Side-chain chemistry of a nanobody against a helix-turn-helix protein

How do you cover a surface where greasy side chains sit right beside charges of both signs? That is the problem posed by this helix-turn-helix protein from Betaproteobacteria. Its helices mix leucine, valine and methionine with arginine and glutamate, and the site runs on into a tail rich in small, polar residues.

Target sequence: MRPSTNQPLMEALALELKVRRRELGLTQEDLAGRCNLDRPYISLIEVARKQPTLSVLYRLSEALELPLSCFMGRVQARYQNEHAMSQLTSTNSATDSVGGPAVEQS

Starting nanobody (VHH): QVQLQESGGGLVQAGGSLRLSCTTSGFTSSDYMVSWFRQAPGEEREFVGRIYRIVDFTRYADSVKGRFTISRDNAKNTFYLQMNSLKTEDTAVYYCAALAFGSKRVYWGQGTQVTVSS

Predicted starting complex, target first:
């Protein structure tokens, strides 16, 4: 029996990788060079088709100029933000606000 | 302070089109997402679609796929909801909402009414 992959988490990783790479002004080729990985492999991670190993995650974090814990913390935050936003369709899902315009009026 | 302002709502005939705008201001970072929601009287609020400020990564509710398109103009800090092939069941108040990376606070616009007549 094999556990299924966590596709929303792979998407959060893909998102963080794209955003952080752009923050640093790096192309996929530039990032691949920093990691000593192939550009196609970076591309597969950025479309959430490849789940990297722990060792690859570490190399990515170093290339993106973040400690591994910080990099993975940012991935987790993106995962949580997508979940939180998707849950605004029911009451009591959002931590800071429910019910639309009342927050903006201030 | 972060503010969101919707515009573009109105009355439209079924089968018609309408474009809503959501202009954002006050974010200290460009790393945020914007979602469109809608709420008809007596109904729960419904997710419509979502886009990120920095990257092209969109998602749509099944009920609007193929009819609605979300886009953005980063120079204007404006996000658009293009609604085509409108149906009477699309009648609702439409809201934009935003959530910045690293924050738990969701900011909401005040809403804009869309009414689709048959």
């Amino acid at each position: 029996m094999r556990p299924s992959t966590n596709q929303p988490l792979m998407e959060a990783l893909a998102l963080e990788l794209k955003v952080r790479r752009r923050e640093l002004g790096l192309t996929q080729e530039d990032l691949a060079g920093r990691c000593n990985l192939d550009r196609p492999y970076i591309s597969l991670i950025e479309v959430a088709r490849k789940q990297p190993t722990l060792s690859v995650l570490y190399r990515l974090s170093e290339a993106l100029e973040l400690p591994l814990s910080c990099f993975m913390g940012r991935v987790q935050a993106r995962y949580q933000n997508e979940h939180a936003m998707s849950q605004l369709t029911s009451t009591n899902s959002a931590t800071d606000s429910v019910g639309g315009p009342a927050v903006e009026q201030s | 302070q972060v503010q969101l302002q919707e515009s573009g709502g109105g009355l439209v005939q079924a089968g018609g089109s309408l474009r809503l705008s959501c202009t954002t201001s006050g974010f200290t970072s460009s790393d945020y997402m914007v979602s469109w929601f809608r709420q008809a009287p007596g109904e729960e609020r419904e997710f419509v679609g979502r886009i990120y400020r920095i990257v092209d990564f969109t998602r749509y509710a099944d009920s609007v796929k193929g009819r609605f398109t979300i886009s953005r103009d980063n120079a204007k800090n404006t996000f658009y909801l293009q609604m085509n092939s409108l149906k009477t069941e699309d009648t609702a108040v439409y809201y934009c909402a935003a959530l910045a990376f690293g924050s738990k606070r969701v900011y909401w616009g005040q809403g804009t009414q869309v009414t689709v007549s048959s």

The structures and binding effects here all come from a model that predicts the complex and rates its interface, and none is measured. Residues are numbered sequentially along each chain, not by an antibody scheme. Each trial mutates the binder and is compared with the baseline, meaning the best design so far.

1. R105T increases predicted affinity. This CDR3 arginine only grazes target V103, and the threonine has no consistent partner. The binder shifts, bringing its M33 against target E82 and its F47 against target S86, while its D31 moves away from the like charge of target E23. The benefit may therefore be indirect, with a smaller side chain letting the nanobody settle differently. R105T joins the baseline.

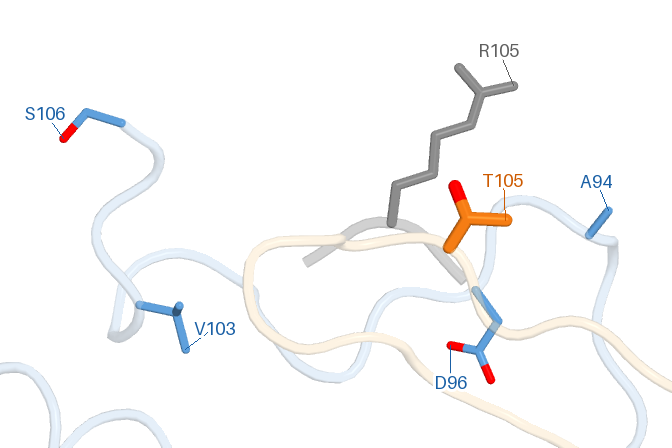
R105T with target A94, D96, V103 and S106, showing the old side chain in gray, the new one in orange and target residues in blue. Dashes in these pictures mark polar contacts in a single prediction; the discussion ignores those that don't recur across predictions.

2. K104T leaves predicted affinity about the same. The CDR3 lysine rests against target Q105, whereas threonine makes no lasting contact. Neither that touch nor the positive charge seems to be worth much, and the baseline keeps its lysine.

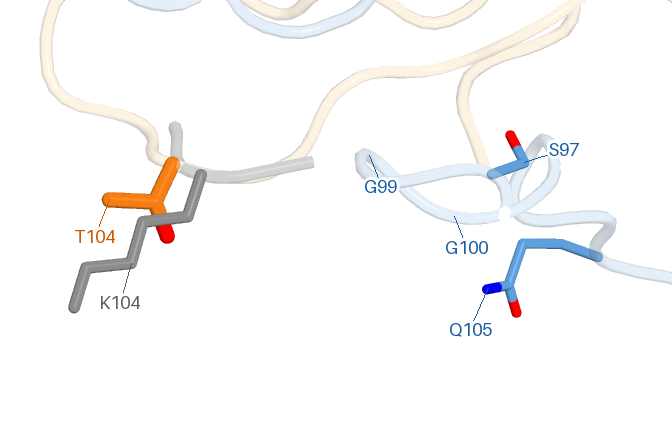
K104T with target S97, G99, G100 and Q105.

3. T105L makes the nanobody less likely to bind, by the model. Neither residue holds on to the target, but the pose moves, and binder M33 and F47 lose the contacts they picked up in trial 1. Since threonine beats both arginine and leucine, its small, branched shape may suit the loop. It stays.

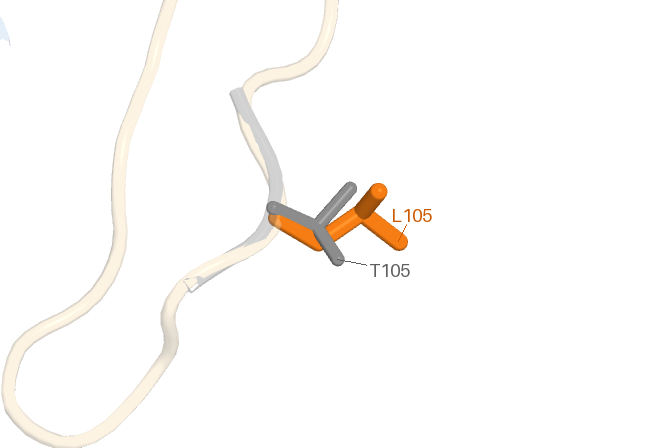
T105L, with the old binder laid onto the new pose and no target residue near enough to draw.

4. S35T+Y52V is predicted to destabilize the complex. In CDR1, threonine meets target M85 more fully than serine does. In CDR2, valine still reaches target L15, though with a much smaller side chain than tyrosine. The binder shifts, and its M33 and F47 again leave target E82 and S86. Either mutation could be responsible, and neither is kept.

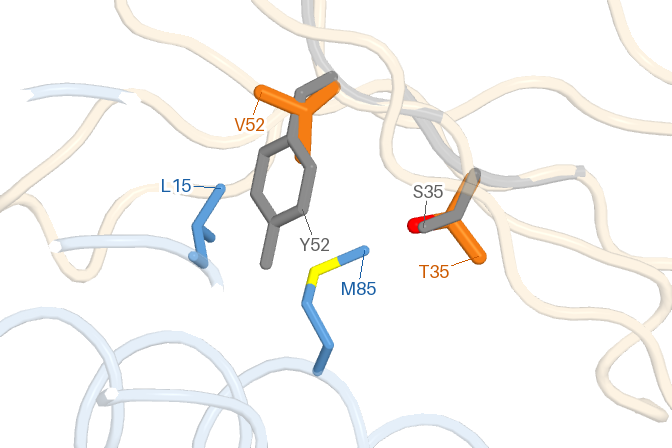
S35T+Y52V with target L15 and M85, the old binder laid onto the new pose.

5. With D31Y, predicted affinity decreases sharply. The CDR1 aspartate forms a salt bridge with target R78, and with tyrosine in its place the model cannot dock the nanobody reliably. Lost charge and added bulk are both plausible causes. The aspartate remains.

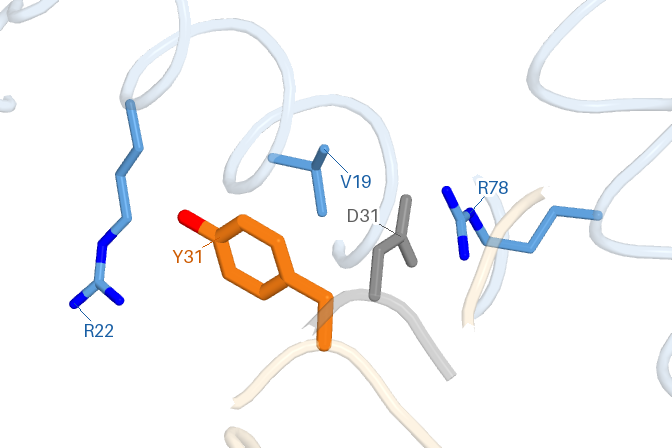
D31Y with target V19, R22 and R78.

6. K104Q is predicted to stabilize the complex. Where lysine touches target Q105, glutamine lies against target V98 and makes a backbone-to-backbone hydrogen bond with it. In the binder's framework, F37 also gains target M85, and W108 gains target T95. Removing the charge is probably not the whole story, since threonine does that without benefit. Glutamine may better help CDR3 line up along the target's tail, and it enters the baseline.

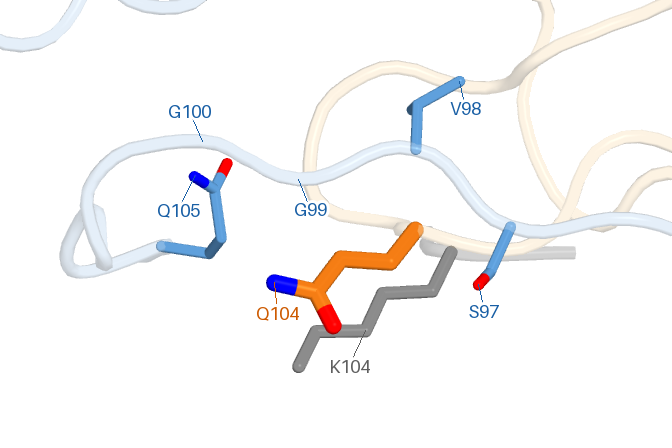
K104Q with target S97, V98, G99, G100 and Q105.

7. F101Y leaves the design far less likely to bind, by the model. Both rings sit against target R74, A77 and R78, so the local contacts of this CDR3 residue don't explain the drop. The pose changes, however, and binder R50 loses its salt bridge to target E11. Perhaps the extra hydroxyl is hard to accommodate without moving the whole binder. Phenylalanine stays.

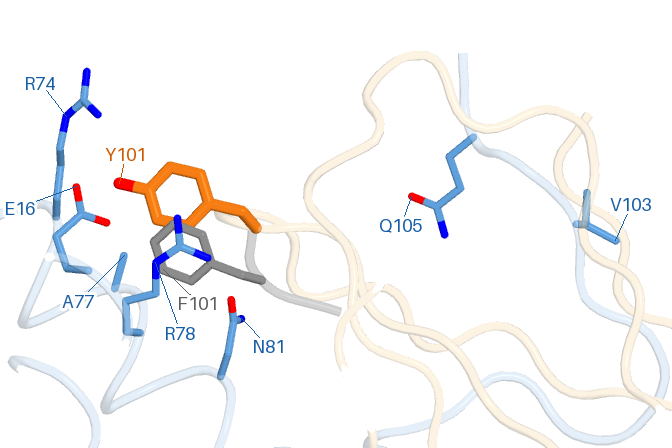
F101Y with nearby target residues, including R74, A77 and R78.

8. D31S is predicted to destabilize the complex severely. The salt bridge to target R78 goes, and once more the model finds no placement it trusts. Serine is small, so bulk cannot account for both results at this position. The likelier common cause is the missing carboxylate, which the baseline retains.

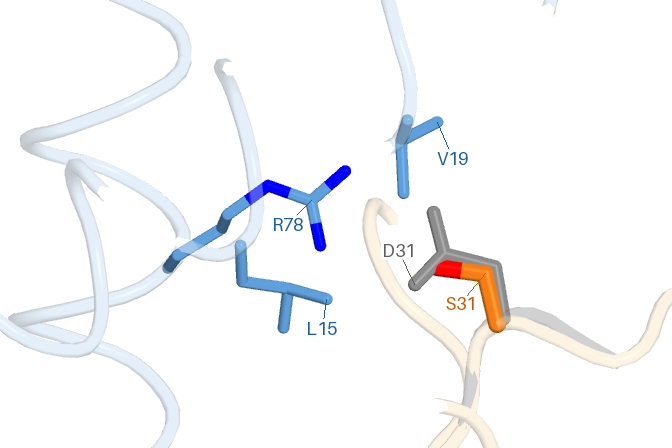
D31S with target L15, V19 and R78, the variant laid onto the earlier design's pose.

9. F101H brings a large decrease in predicted affinity. Histidine keeps target A77 and R78 but loses R74, and in the shifted pose binder F57 leaves target A48. With tyrosine also faring badly, this spot seems to prefer a nonpolar ring, a good match for alanine and the hydrocarbon stems of arginines. The mutation is dropped.

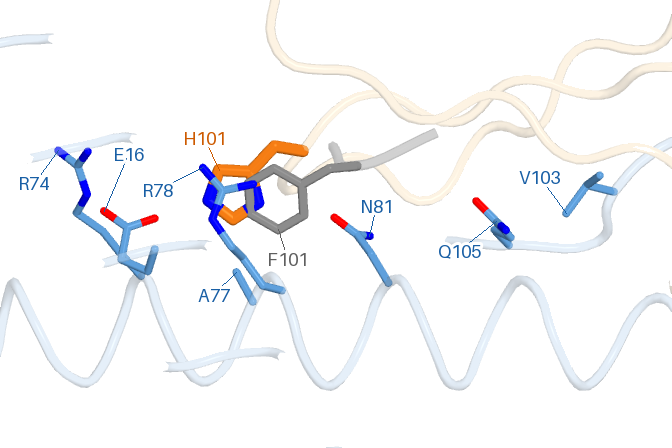
F101H with nearby target residues, including R74, A77 and R78.

10. V106D makes binding much less likely, by the model. This CDR3 valine nestles among target L88, D96 and V98 and pairs its backbone with that of D96. Aspartate gives all this up, only brushing target M85 and S97 as the binder moves. A carboxylate is presumably unwelcome between hydrophobic side chains and next to another acid, so valine stays.

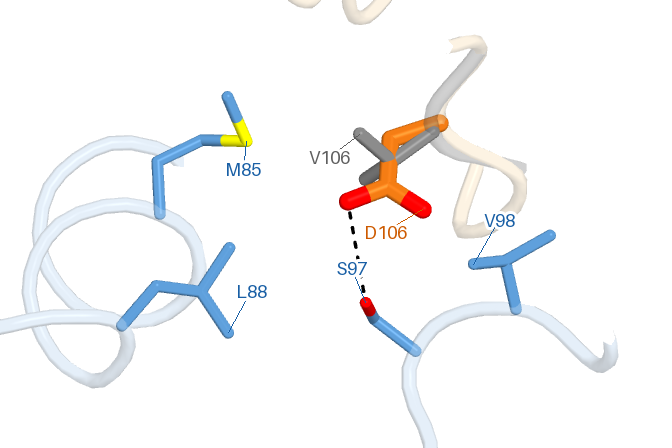
V106D with target M85, L88, S97 and V98, the old binder laid onto the new pose.

11. Y107F has little effect on predicted affinity. The CDR3 tyrosine leans on target T95, while phenylalanine has no regular contact. The hydroxyl and that contact both look dispensable, but removing them gains nothing, and the baseline is unchanged.

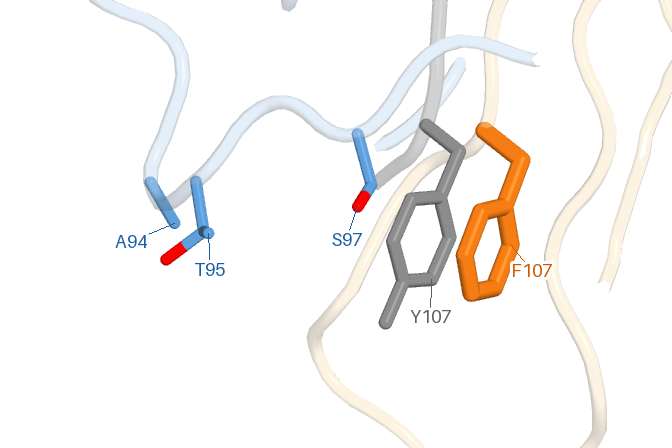
Y107F with target A94, T95 and S97.

12. M33R+G102E is predicted to destabilize the complex greatly. The CDR1 methionine lies across target N81, E82 and M85. Arginine trades that for a salt bridge to E82 and a hydrogen bond to the N81 backbone, and binder L99 also loses target M85 as the pose shifts. Position 102 in CDR3 has no settled contact either way. Lost nonpolar packing or lost glycine flexibility could be to blame, and the new salt bridge doesn't save the pair. Both mutations are discarded.

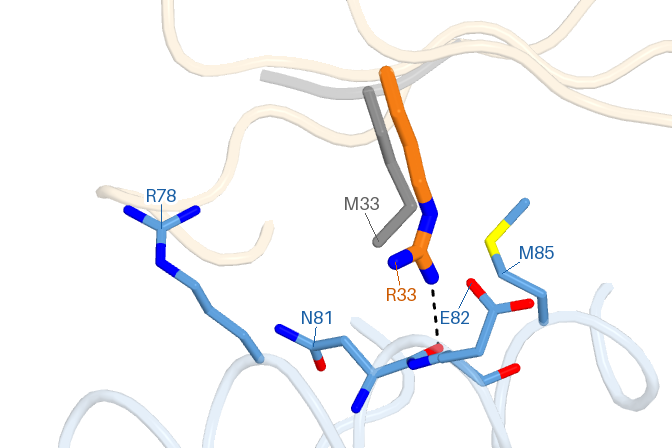
M33R with target R78, N81, E82 and M85.

13. With I54Q, the nanobody is about as likely to bind as before, by the model. The CDR2 isoleucine touches target L15, and glutamine reaches both L15 and V19. Its methylene groups may stand in well enough for a hydrophobic side chain. The baseline keeps isoleucine.

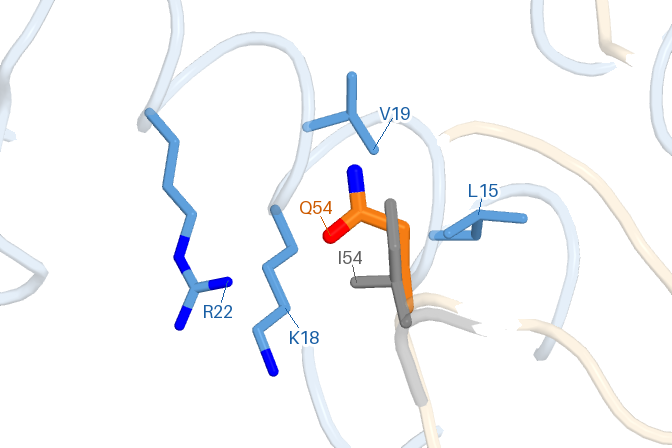
I54Q with target L15, K18, V19 and R22.

14. After I54F+G102T, predicted affinity is essentially unchanged. Phenylalanine extends from target L15 to V19 and R22, with a backbone hydrogen bond to K18, and threonine finds target Q105. Meanwhile binder F101 loses target A77, and binder W108 loses target T95. The gains and losses may cancel, and neither mutation is carried forward.

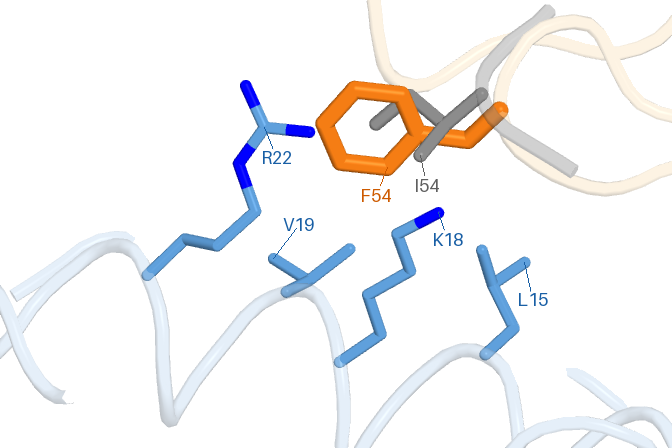
I54F with target L15, K18, V19 and R22.

15. S30D+V55A makes the design more likely to bind, by the model. The CDR1 serine has no stable partner, but aspartate forms a salt bridge with target R22. In CDR2, valine contacts target L15 and K18, whereas alanine only skims L15. Nearby, binder I54 gains a backbone hydrogen bond to target K18, and binder F57 reaches target L15. The new charge pair may help, as may the room that alanine frees, but the trial cannot separate them. Both join the baseline.

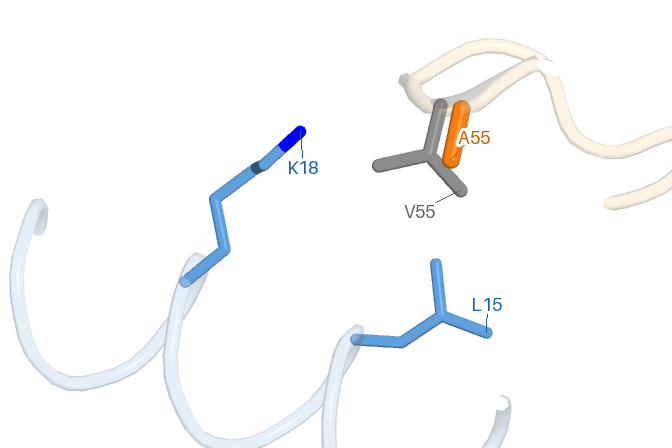
V55A with target L15 and K18.

16. F57E+Q104P decreases predicted affinity steeply. The CDR2 phenylalanine covers target E11, A14, L15, V47 and A48, a mostly nonpolar patch, while glutamate touches only E11, another acid. Proline has no backbone NH to donate, and the hydrogen bonds from position 104 to target V98 and G100 disappear, along with the one between binder V106 and target D96. Either mutation could be costly, and both are dropped.

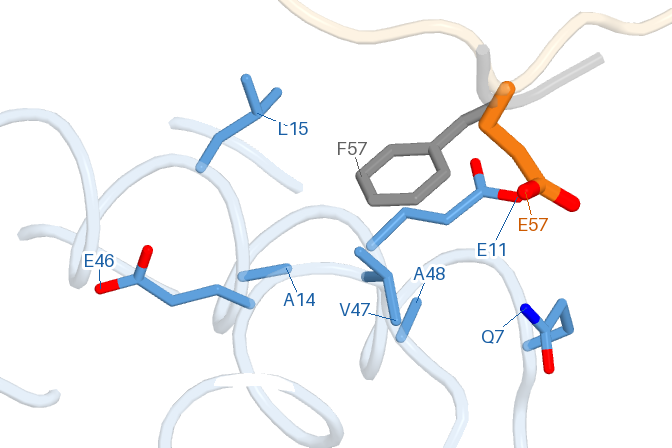
F57E with nearby target residues, including E11, A14, L15, V47 and A48.

17. S35V+R59Q is predicted to destabilize the complex strongly. Serine and valine both contact target M85. The CDR2 arginine makes a salt bridge with target E82 and a hydrogen bond with target S86, whereas glutamine hardly reaches E82. That loss is the more obvious suspect, but both trials with a branched residue at position 35 fare worse, so valine may contribute. Neither mutation is kept.

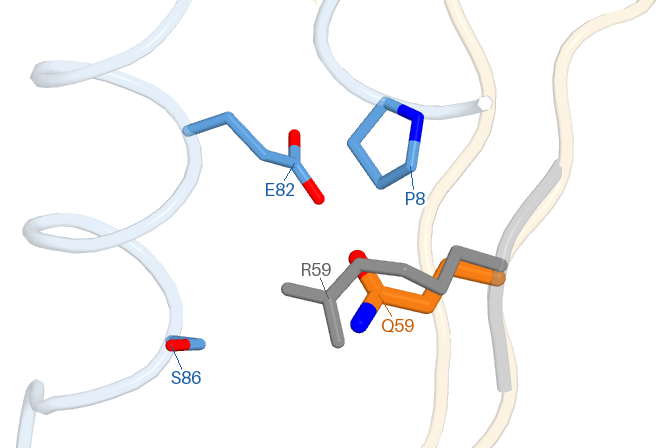
R59Q with target P8, E82 and S86.

The best design of the series carries S30D+V55A+K104Q+R105T. Its predicted affinity is far above that of the starting nanobody, and the model is confident in its interface.

Final sequence: QVQLQESGGGLVQAGGSLRLSCTTSGFTSDDYMVSWFRQAPGEEREFVGRIYRIADFTRYADSVKGRFTISRDNAKNTFYLQMNSLKTEDTAVYYCAALAFGSQTVYWGQGTQVTVSS

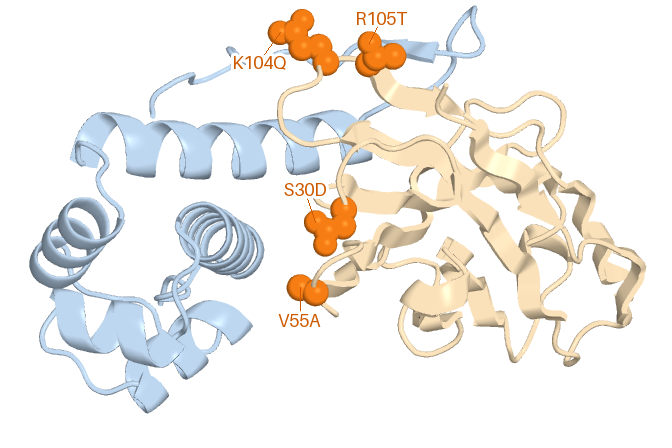
The whole final complex, with the target in pale blue, the binder in pale orange and the side chains that differ from the start as orange spheres.

So what does this target want? On the helices, the predictions favor matched charges around nonpolar packing. The clearest case is the binder's D31 facing target R78. Binder D30 pairs with target R22, and binder R50 and R59 meet the acidic patch of target E11 and E82, though none of those three is tested alone. Among the nonpolar positions, the model prefers phenylalanine at binder 101 over either more polar ring. Binder F57 on the patch around target L15, and binder M33 against target M85, also look worth keeping, on the weaker evidence of paired mutations.

Along the target's tail, the predictions favor backbone pairing through binder Q104, V106 and W108, with a hydrophobic side chain at 106 and threonine at 105 in preference to a longer residue. Binder positions 54 and 107 tolerate the replacements tried. The things to avoid, by the model, are removing the acid at 31, adding polarity to the ring at 101, putting an acid at 106 and, probably, placing a proline where CDR3 pairs with the target's backbone.